# Mutating an antibody Fv against ferredoxin

Target, ferredoxin (residues unprefixed): MPKVTFLIDNKTAEAQDGELLREVCQKNDFTLPFGCENGLCGTCLVAIKSGAEHLSPKTDQEKETLDVLMAYEDQRLACQCRVRGGDVTFDLE

Starting Fv (heavy chain H: and light chain L:, each numbered sequentially): VH: EVQLVESGGGLVQPGGSLRLSCAASGFTNDRYLDHWVRQAPGKGLEWVAYINGNGDTTSYADSVKGRFTISADTSKNTAYLQMNSLRAEDTAVYYCARTEIEPGTGLPMDYWGQGTLVTVSS VL: DIQMTQSPSSLSASVGDRVTITCRASQSIGTVLAWYQQKPGKAPKLLIYSASTLQSGVPSRFSGSGSGTDFTLTISSLQPEDFATYYCQQENLDTWTFGQGTKVEIK

The two are predicted to dock like this:
């Protein structure tokens, strides 16, 4: 099972393959707020420290929003991510 | 010590044009959105437009699309609102506001200028 | 479009009173909501972001709560300097909607 680590919380949780990152965070009480959940806000902006290849591809809406936010190359909107095939570690920055 | 200062407001006839400026100083975060927000006399706040800090993306309220253009000169730390085909209902105080982009905080308008009055009257 | 509805539209209260202002979104916005204070003749000032997080420099008598569609701004003990109009706003990129405002008058 993929393991998901949020460095702010110093917490790791197991995810089902293909599970939404938001659901993993909410089930395990990670300290990451979520807003619109449709890739239209910056609330869930995170930096992927390792395992970016184990996240679903960026959605078109996510790409547009990341461009507006001037996001760094390692940043994603967590509400637009699914975890597949391996471990992921992320942080707010 | 951060500051946004609007200028360029004034009296203009319907159908006329006006250009507003928002000069930013003291900011160190280079990831932001600059907004224009207007307030008609005695009324509430209405968002008008934004541009991001590198000038690449813009967005407009439906009420101003096709008539207003937001732009930026990043070398001068200044955003502009070009207002064409002005109507009486565009009469308002126009504020510029800045959202600094920070993970986990949403996109609140952290900083506001003092406002500049635009009056559209025949 | 997301509509933001504030209530009441105005209120009068005495110094020391607990004041509550509500904001309702027409659809769920999670916690992506800000509150602003505007004094007469002045620009708005951010009080609270993400529904409940106090902006730096804002007095602790201000607090926010809520998620989803129903949000509350509370002033625990009203002070003379709190005479102002208060606006809620949802913080999404595709819509930048303010509530109609709540005017707080000091008796």
């Amino acid at each position: 099972m993929p393991k998901v680590t949020f460095l702010i919380d110093n917490k790791t949780a197991e995810a089902q393959d293909g599970e939404l990152l938001r659901e993993v965070c909410q089930k395990n009480d990670f300290t990451l707020p979520f807003g619109c959940e449709n890739g239209l806000c910056g609330t869930c902006l995170v930096a992927i420290k390792s395992g970016a290849e184990h996240l679903s591809p960026k959605t078109d809406q996510e790409k547009e929003t990341l461009d507006v936010l001037m996001a760094y190359e390692d940043q994603r909107l967590a509400c637009q991510c699914r975890v597949r095939g391996g471990d992921v570690t992320f942080d707010l920055e | 010590e951060v500051q946004l200062v609007e200028s360029g407001g004034g009296l203009v006839q319907p159908g006329g044009s006006l250009r507003l400026s928002c000069a930013a100083s003291g900011f160190t975060n280079d990831r932001y959105l600059d907004h224009w927000v207007r307030q008609a006399p005695g009324k509430g706040l209405e968002w008008v437009a934004y541009i991001n800090g590198n000038g690449d993306t813009t967005s407009y309220a439906d009420s101003v699309k096709g008539r207003f253009t937001i732009s930026a000169d990043t070398s001068k730390n200044t955003a502009y609102l070009q207002m064409n085909s002005l109507r009486a209902e565009d009469t308002a105080v126009y504020y510029c506001a800045r959202t600094e982009i920070e993970p986990g905080t949403g996109l609140p308008m952290d900083y506001w200028g003092q406002g500049t009055l635009v009056t559209v009257s025949s | 479009d997301i509509q933001m509805t504030q209530s009441p539209s105005s209120l009068s209260a005495s110094v020391g009173d607990r004041v509550t202002i509500t904001c309702r979104a027409s659809q769920s916005i999670g916690t992506v909501l800000a509150w602003y204070q505007q004094k007469p003749g002045k620009a708005p000032k951010l009080l609270i972001y993400s529904a409940s997080t106090l902006q730096s420099g804002v007095p602790s008598r201000f607090s926010g709560s809520g998620s989803g569609t129903d949000f509350t701004l509370t002033i625990s003990s009203l002070q003379p300097e709190d005479f102002a109009t208060y606006y809620c706003q949802q913080e999404n990129l595709d819509t930048w909607t303010f509530g109609q405002g709540t005017k707080v008058e000091i008796k």

All structures and effects on binding described here are computed rather than measured.

## Trial 1

With H:Y32L, H:N52R and H:T57L, the Fv ranks far worse than the starting sequence. In CDR-H2, H:N52 normally hydrogen-bonds to the backbone of D67 and V68 and rests against M70, while H:T57 lies on V68. H:Y32 only grazes M70. The variant cannot be placed reliably, but a long arginine plausibly fails to reproduce the asparagine's close backbone bonds.

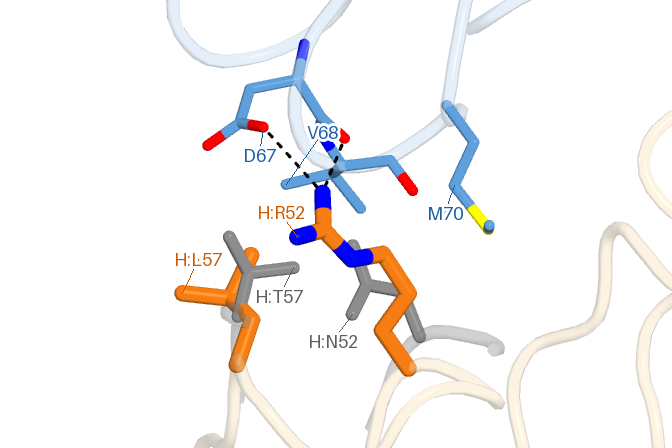
H:N52R and H:T57L beside D67, V68 and M70, with old side chains gray, new ones orange and target residues blue. In every panel, a dashed line is a polar contact in that particular model; a bond that most other predictions lack is treated as absent in the text.

## Trial 2

H:D30E with H:P103Y gives a far poorer predicted binder. H:D30 is peripheral, whereas H:P103 in CDR-H3 sets its compact ring against L45 and L92. No dependable complex emerges. Tyrosine may be too large for this hydrophobic spot, and it gives up proline's restraint on the loop.

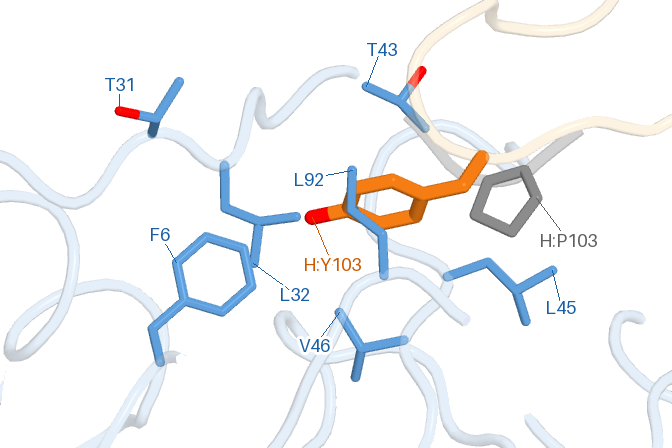
H:P103Y overlaid on the parent pose, with target residues F6, T31, L32, T43, L45, V46 and L92.

## Trial 3

The CDR-H2 pair H:N54L and H:T57Y is computed to be strongly unfavorable. The original residues lie against M70 and V68, respectively. Those nonpolar partners might seem to invite larger hydrophobic side chains, but the variant finds no convincing binding mode, so perhaps these shapes do not fit.

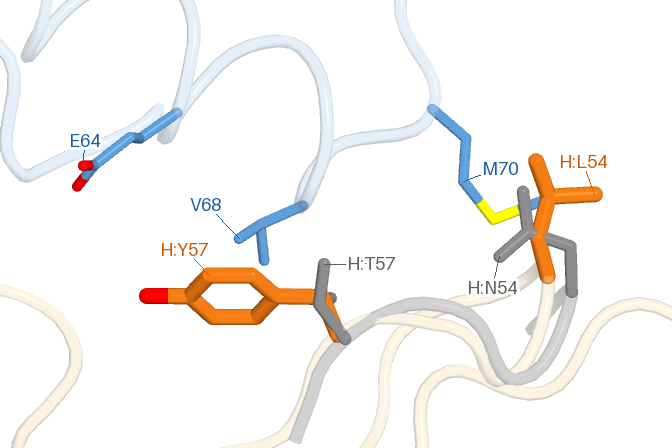
H:N54L and H:T57Y on the parent pose, near E64, V68 and M70.

## Trial 4

Combining H:D30V, H:L33E and H:G106L ranks far worse. These positions only brush M70, V68 and T43, respectively, and the variant's placement is too uncertain to explain the loss. Possible costs are a charge beside nonpolar V68 and a side chain where CDR-H3 may need glycine's flexibility.

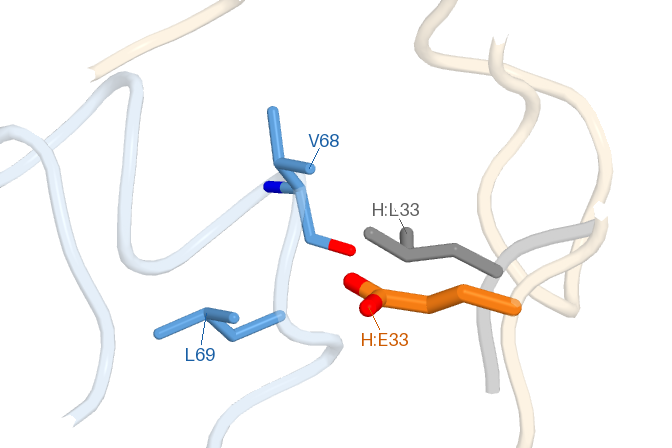
H:L33E superimposed on the parent pose, beside V68 and L69.

## Trial 5

The variant carrying H:Y32A, H:N54Y and L:T31A is a much poorer predicted binder. In the parent sequence, H:N54 sits against M70, H:Y32 skims the same methionine, and L:T31 is at the fringe of F34. The new contacts cannot be assigned. As in trial 3, enlarging H:N54 is a suspect, though neither trial isolates it.

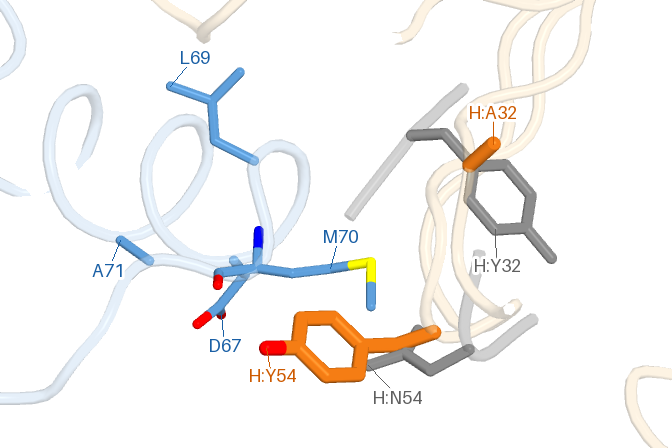
H:N54Y and H:Y32A on the parent pose, with D67, L69, M70 and A71.

## Trial 6

L:V32T with L:D94E ranks better, and both mutations enter the parent sequence. In CDR-L1, L:V32 meets only G35, while the similarly sized, more polar threonine also reaches C36 and C41. L:E94 stays on L40, as the aspartate did.

Nearby, L:T31 gains hydrogen bonds to the backbone of F34 and G35, and H:L107 picks up C41, although H:R31 loses its bond to the M70 backbone. Closer seating of CDR-L1 on this target loop is the likeliest source of the gain.

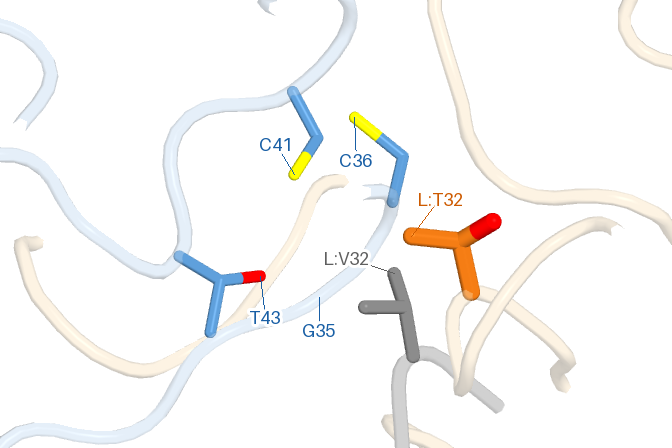
L:V32T with G35, C36, C41 and T43.

## Trial 7

Together, H:G104K, H:G106E and L:L93G are computed to be highly unfavorable. Both CDR-H3 glycines hydrogen-bond to T43 through their backbones, and L:L93 in CDR-L3 nestles among L40, T65 and V68 while bonding to the L40 backbone. There is no trustworthy model of the variant, but it probably both crowds the approach to T43 and empties a hydrophobic site.

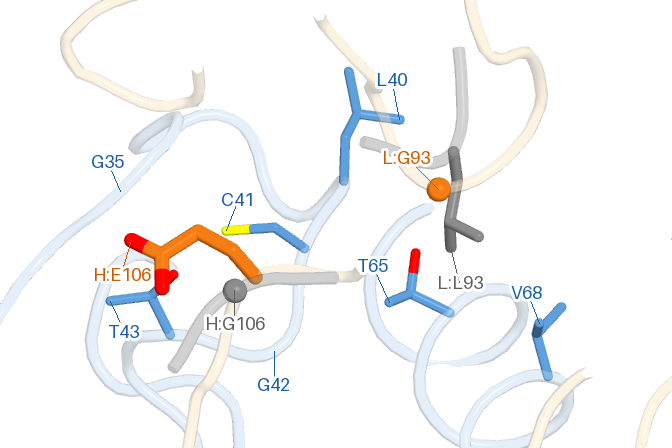
L:L93G and H:G106E on the parent pose, with G35, L40, C41, G42, T43, T65 and V68.

## Trial 8

H:I101L plus L:L93P ranks far worse. H:L101 keeps the isoleucine's contact with L69. L:P93 still touches L40 but loses T65, V68 and the backbone hydrogen bond to L40. Proline has no amide hydrogen and less reach than leucine, making it the more probable cause.

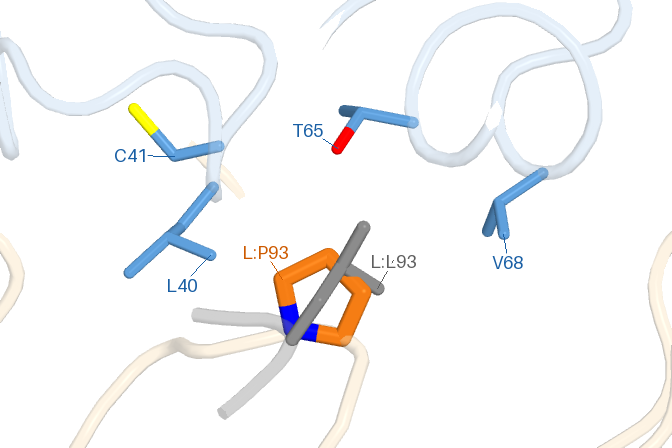
L:L93P beside L40, C41, T65 and V68.

## Trial 9

Introducing H:D30Y and H:L107I yields a poorer predicted binder. H:Y30 remains at the margin of M70. In CDR-H3, H:I107 retains C41 but lets go of L69, perhaps because isoleucine branches closer to the backbone. New contacts of H:L33 with V68 and L:L93 with L69 apparently do not compensate.

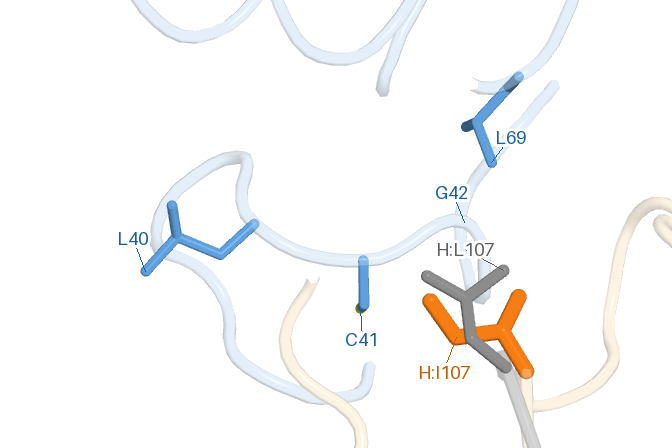
H:L107I among L40, C41, G42 and L69.

## Trial 10

H:P103V and L:L93Y are computed to be very unfavorable as a pair. H:V103 keeps L92 but trades hydrophobic L45 for acidic E93, a less suitable partner for valine. L:Y93 preserves the leucine's contacts. Elsewhere, H:T57 gains D67 and L:E94 comes close to the like-charged E64. Either the lost L45 contact or that repulsion could contribute.

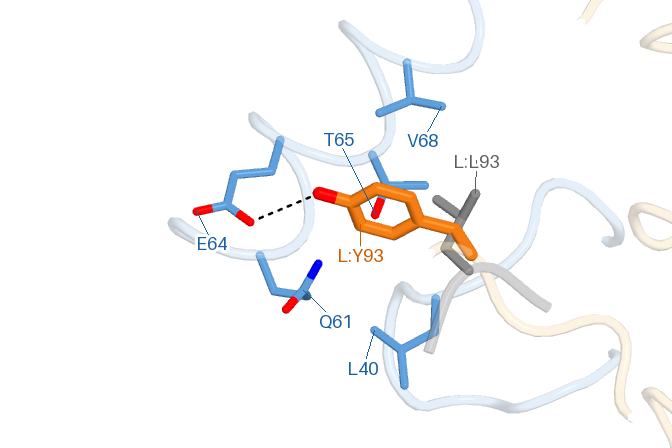
L:L93Y with L40, Q61, E64, T65 and V68.

## Trial 11

H:T57K, H:T105I and L:N92T make a better predicted binder, which becomes the parent sequence. Where H:T57 touches only V68, lysine lies along both D67 and V68 and forms a salt bridge with E64. H:I105 still only skims T43, and L:T92 keeps the asparagine's contact with L40. A long, positive side chain suits this acidic helix and offers the clearest explanation, though the three mutations are tested together.

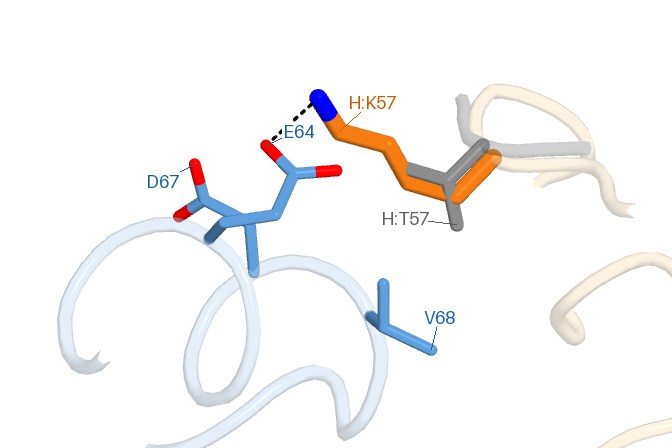
H:T57K alongside E64, D67 and V68.

## Trial 12

Adding H:D30K and L:L93I is computed to be favorable, and both are carried forward. The contacts do not reveal why: H:K30 stays peripheral to M70, and L:I93 keeps the L40 backbone bond and the packing against L40, T65 and V68. Isoleucine may fit more snugly, or replacing a negative charge with a positive one may suit this acidic target.

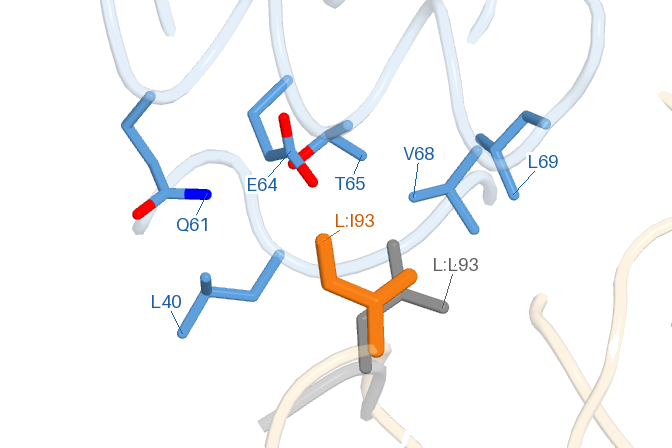
L:L93I with L40, Q61, E64, T65, V68 and L69.

## Trial 13

The Fv ranks worse with H:G53S and L:I93A. Serine adds a CDR-H2 contact with M70, while H:L33 and H:L107 settle onto V68 and L69. L:A93 retains the backbone bond to L40 but no longer fills the space between L40, T65 and V68, suggesting that the side chain matters there as well as the bond.

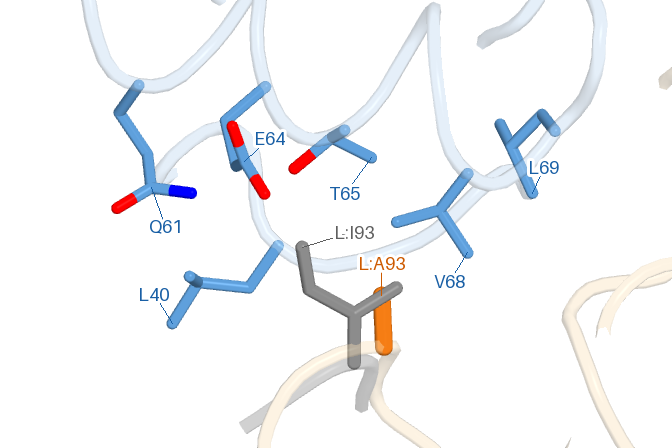
L:I93A with L40, Q61, E64, T65, V68 and L69.

## Trial 14

L:I29L with L:G30K ranks about the same, so the parent sequence stays. L:L29 remains marginal, near C36. Unlike the glycine, which just grazes G35, L:K30 lies against C36 and E37 and makes a salt bridge to E37. H:L33 also gains V68. However, L:T31 loses its backbone bond to G35, which may cancel these gains.

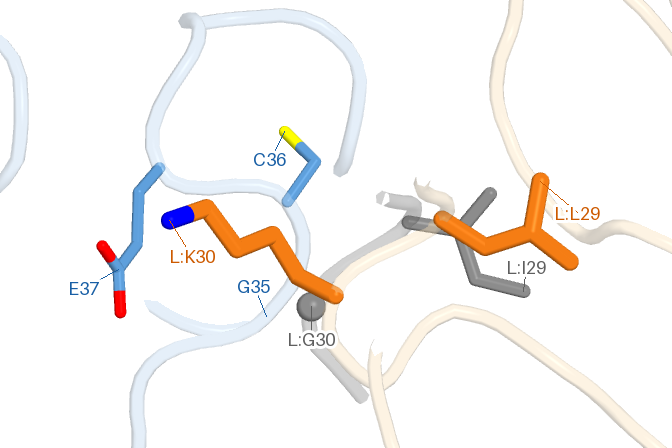
L:G30K and L:I29L next to G35, C36 and E37.

## Trial 15

The combination of H:G53L and L:T92V is computed to be unfavorable. The contacts offer no clear reason: H:L53 gains M70, L:V92 stays on L40, and H:L33 and H:L107 pick up V68 and L69. Both trials that replace H:G53 lose ground, so CDR-H2 may prefer glycine there, but each also carries a light-chain mutation.

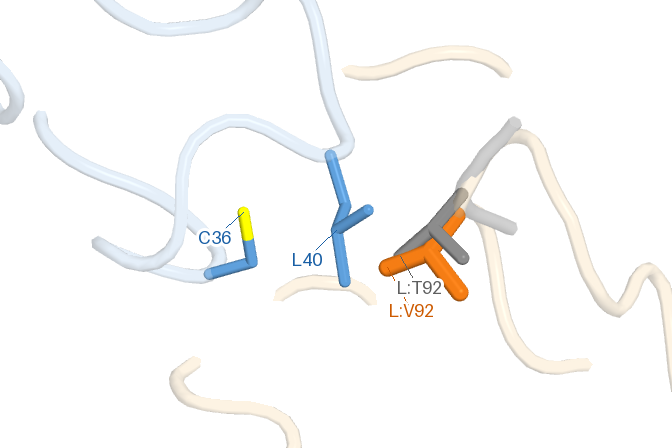
L:T92V beside C36 and L40.

## Trial 16

L:E91W and L:E94N are computed to be roughly neutral together and are not kept. Despite its size, L:W91 makes no more than the glutamate's glancing contact with C41. L:N94 eases away from L40, only brushing it and Q61. These CDR-L3 positions seem tolerant, unless opposite effects cancel.

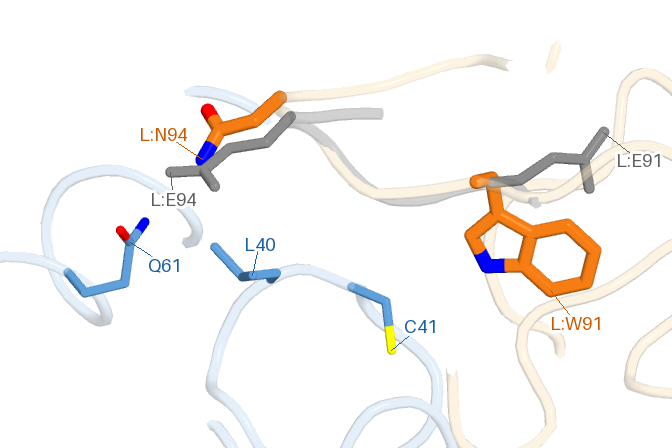
L:E94N and L:E91W with L40, C41 and Q61.

## Trial 17

H:R31F, H:L107W and L:I93Y produce a far poorer predicted binder. In the parent sequence, H:R31 of CDR-H1 lies across M70 and Y72 and hydrogen-bonds to Q75, a bond phenylalanine cannot make. The other aromatics may crowd the sites of H:L107 at C41 and L:I93 at L40, T65 and V68. Without a reliable model of the complex, these remain guesses.

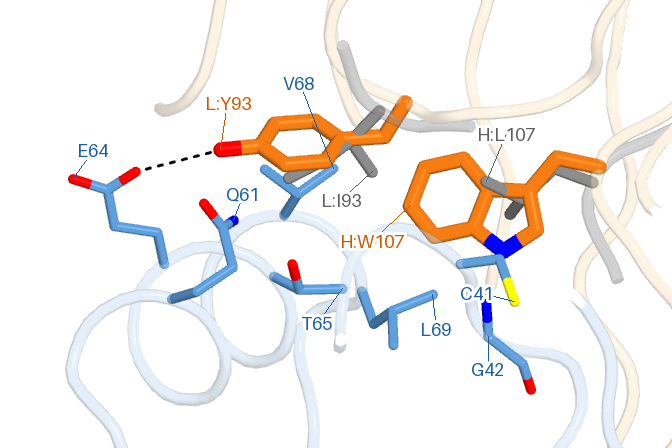
L:I93Y and H:L107W with C41, G42, Q61, E64, T65, V68 and L69.

## Trial 18

H:K57A with L:I93Y ranks far worse. Alanine keeps V68 but gives up D67 and the E64 salt bridge. Tyrosine retains the isoleucine's contacts, leans on E64 and hydrogen-bonds to Q61 and E64, while H:L33 and H:L107 gain V68 and L69. The lost salt bridge may outweigh all this. Tyrosine may also be a burden itself, since every variant carrying L:Y93 ranks far worse.

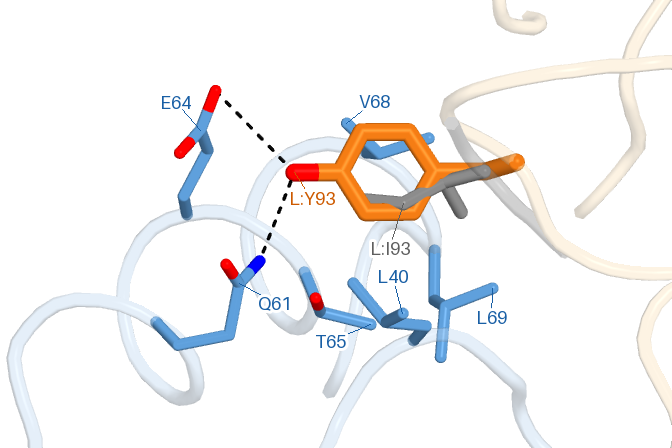
L:I93Y with L40, Q61, E64, T65, V68 and L69.

## The final design and what the target favors

The best design comes from trial 12 and carries H:D30K, H:T57K, H:T105I, L:V32T, L:N92T, L:L93I and L:D94E. It is a far better predicted binder than the starting Fv, with a confidently modelled interface.

Final sequence: VH: EVQLVESGGGLVQPGGSLRLSCAASGFTNKRYLDHWVRQAPGKGLEWVAYINGNGDKTSYADSVKGRFTISADTSKNTAYLQMNSLRAEDTAVYYCARTEIEPGIGLPMDYWGQGTLVTVSS VL: DIQMTQSPSSLSASVGDRVTITCRASQSIGTTLAWYQQKPGKAPKLLIYSASTLQSGVPSRFSGSGSGTDFTLTISSLQPEDFATYYCQQETIETWTFGQGTKVEIK

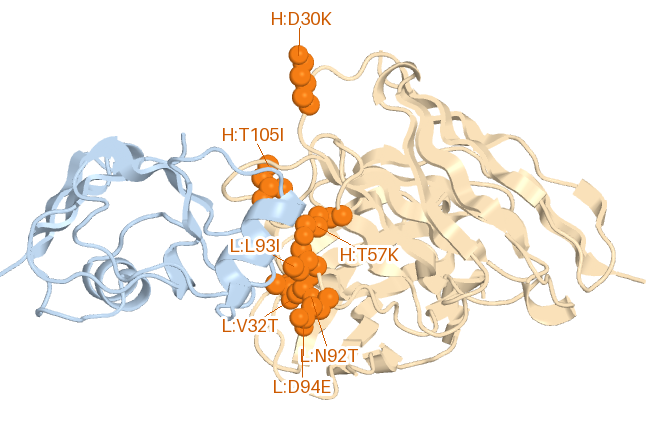
The final complex, with ferredoxin pale blue, the Fv pale orange and side chains that differ from the start as orange spheres.

Around the target helix bearing E64 and V68, the predictions favor nonpolar packing with a complementary charge. That means a branched aliphatic residue at L:93, lying between L40, T65 and V68 with its backbone bonded to L40, and a lysine at H:57 reaching E64. H:Y50 and H:I101 cover V68 and L69, while the small amide of H:N52 bonds to the target backbone. Just beyond, H:N54 meets M70, and H:R31 spans M70, Y72 and Q75.

Along the loop from F34 to T43, they favor compact residues and backbone hydrogen bonds: threonines at L:31 and L:32 and glycines at H:104 and H:106. Leucine at H:107 rests on C41, and proline at H:103 covers L45 and L92.

The predictions argue against glycine, alanine, proline or tyrosine at L:93, and against added bulk at H:52 to H:54, H:103, H:104 and H:106. Because every trial combines mutations, these preferences are inferences. Extra contacts alone are a poor guide, as several variants gain them and still rank worse.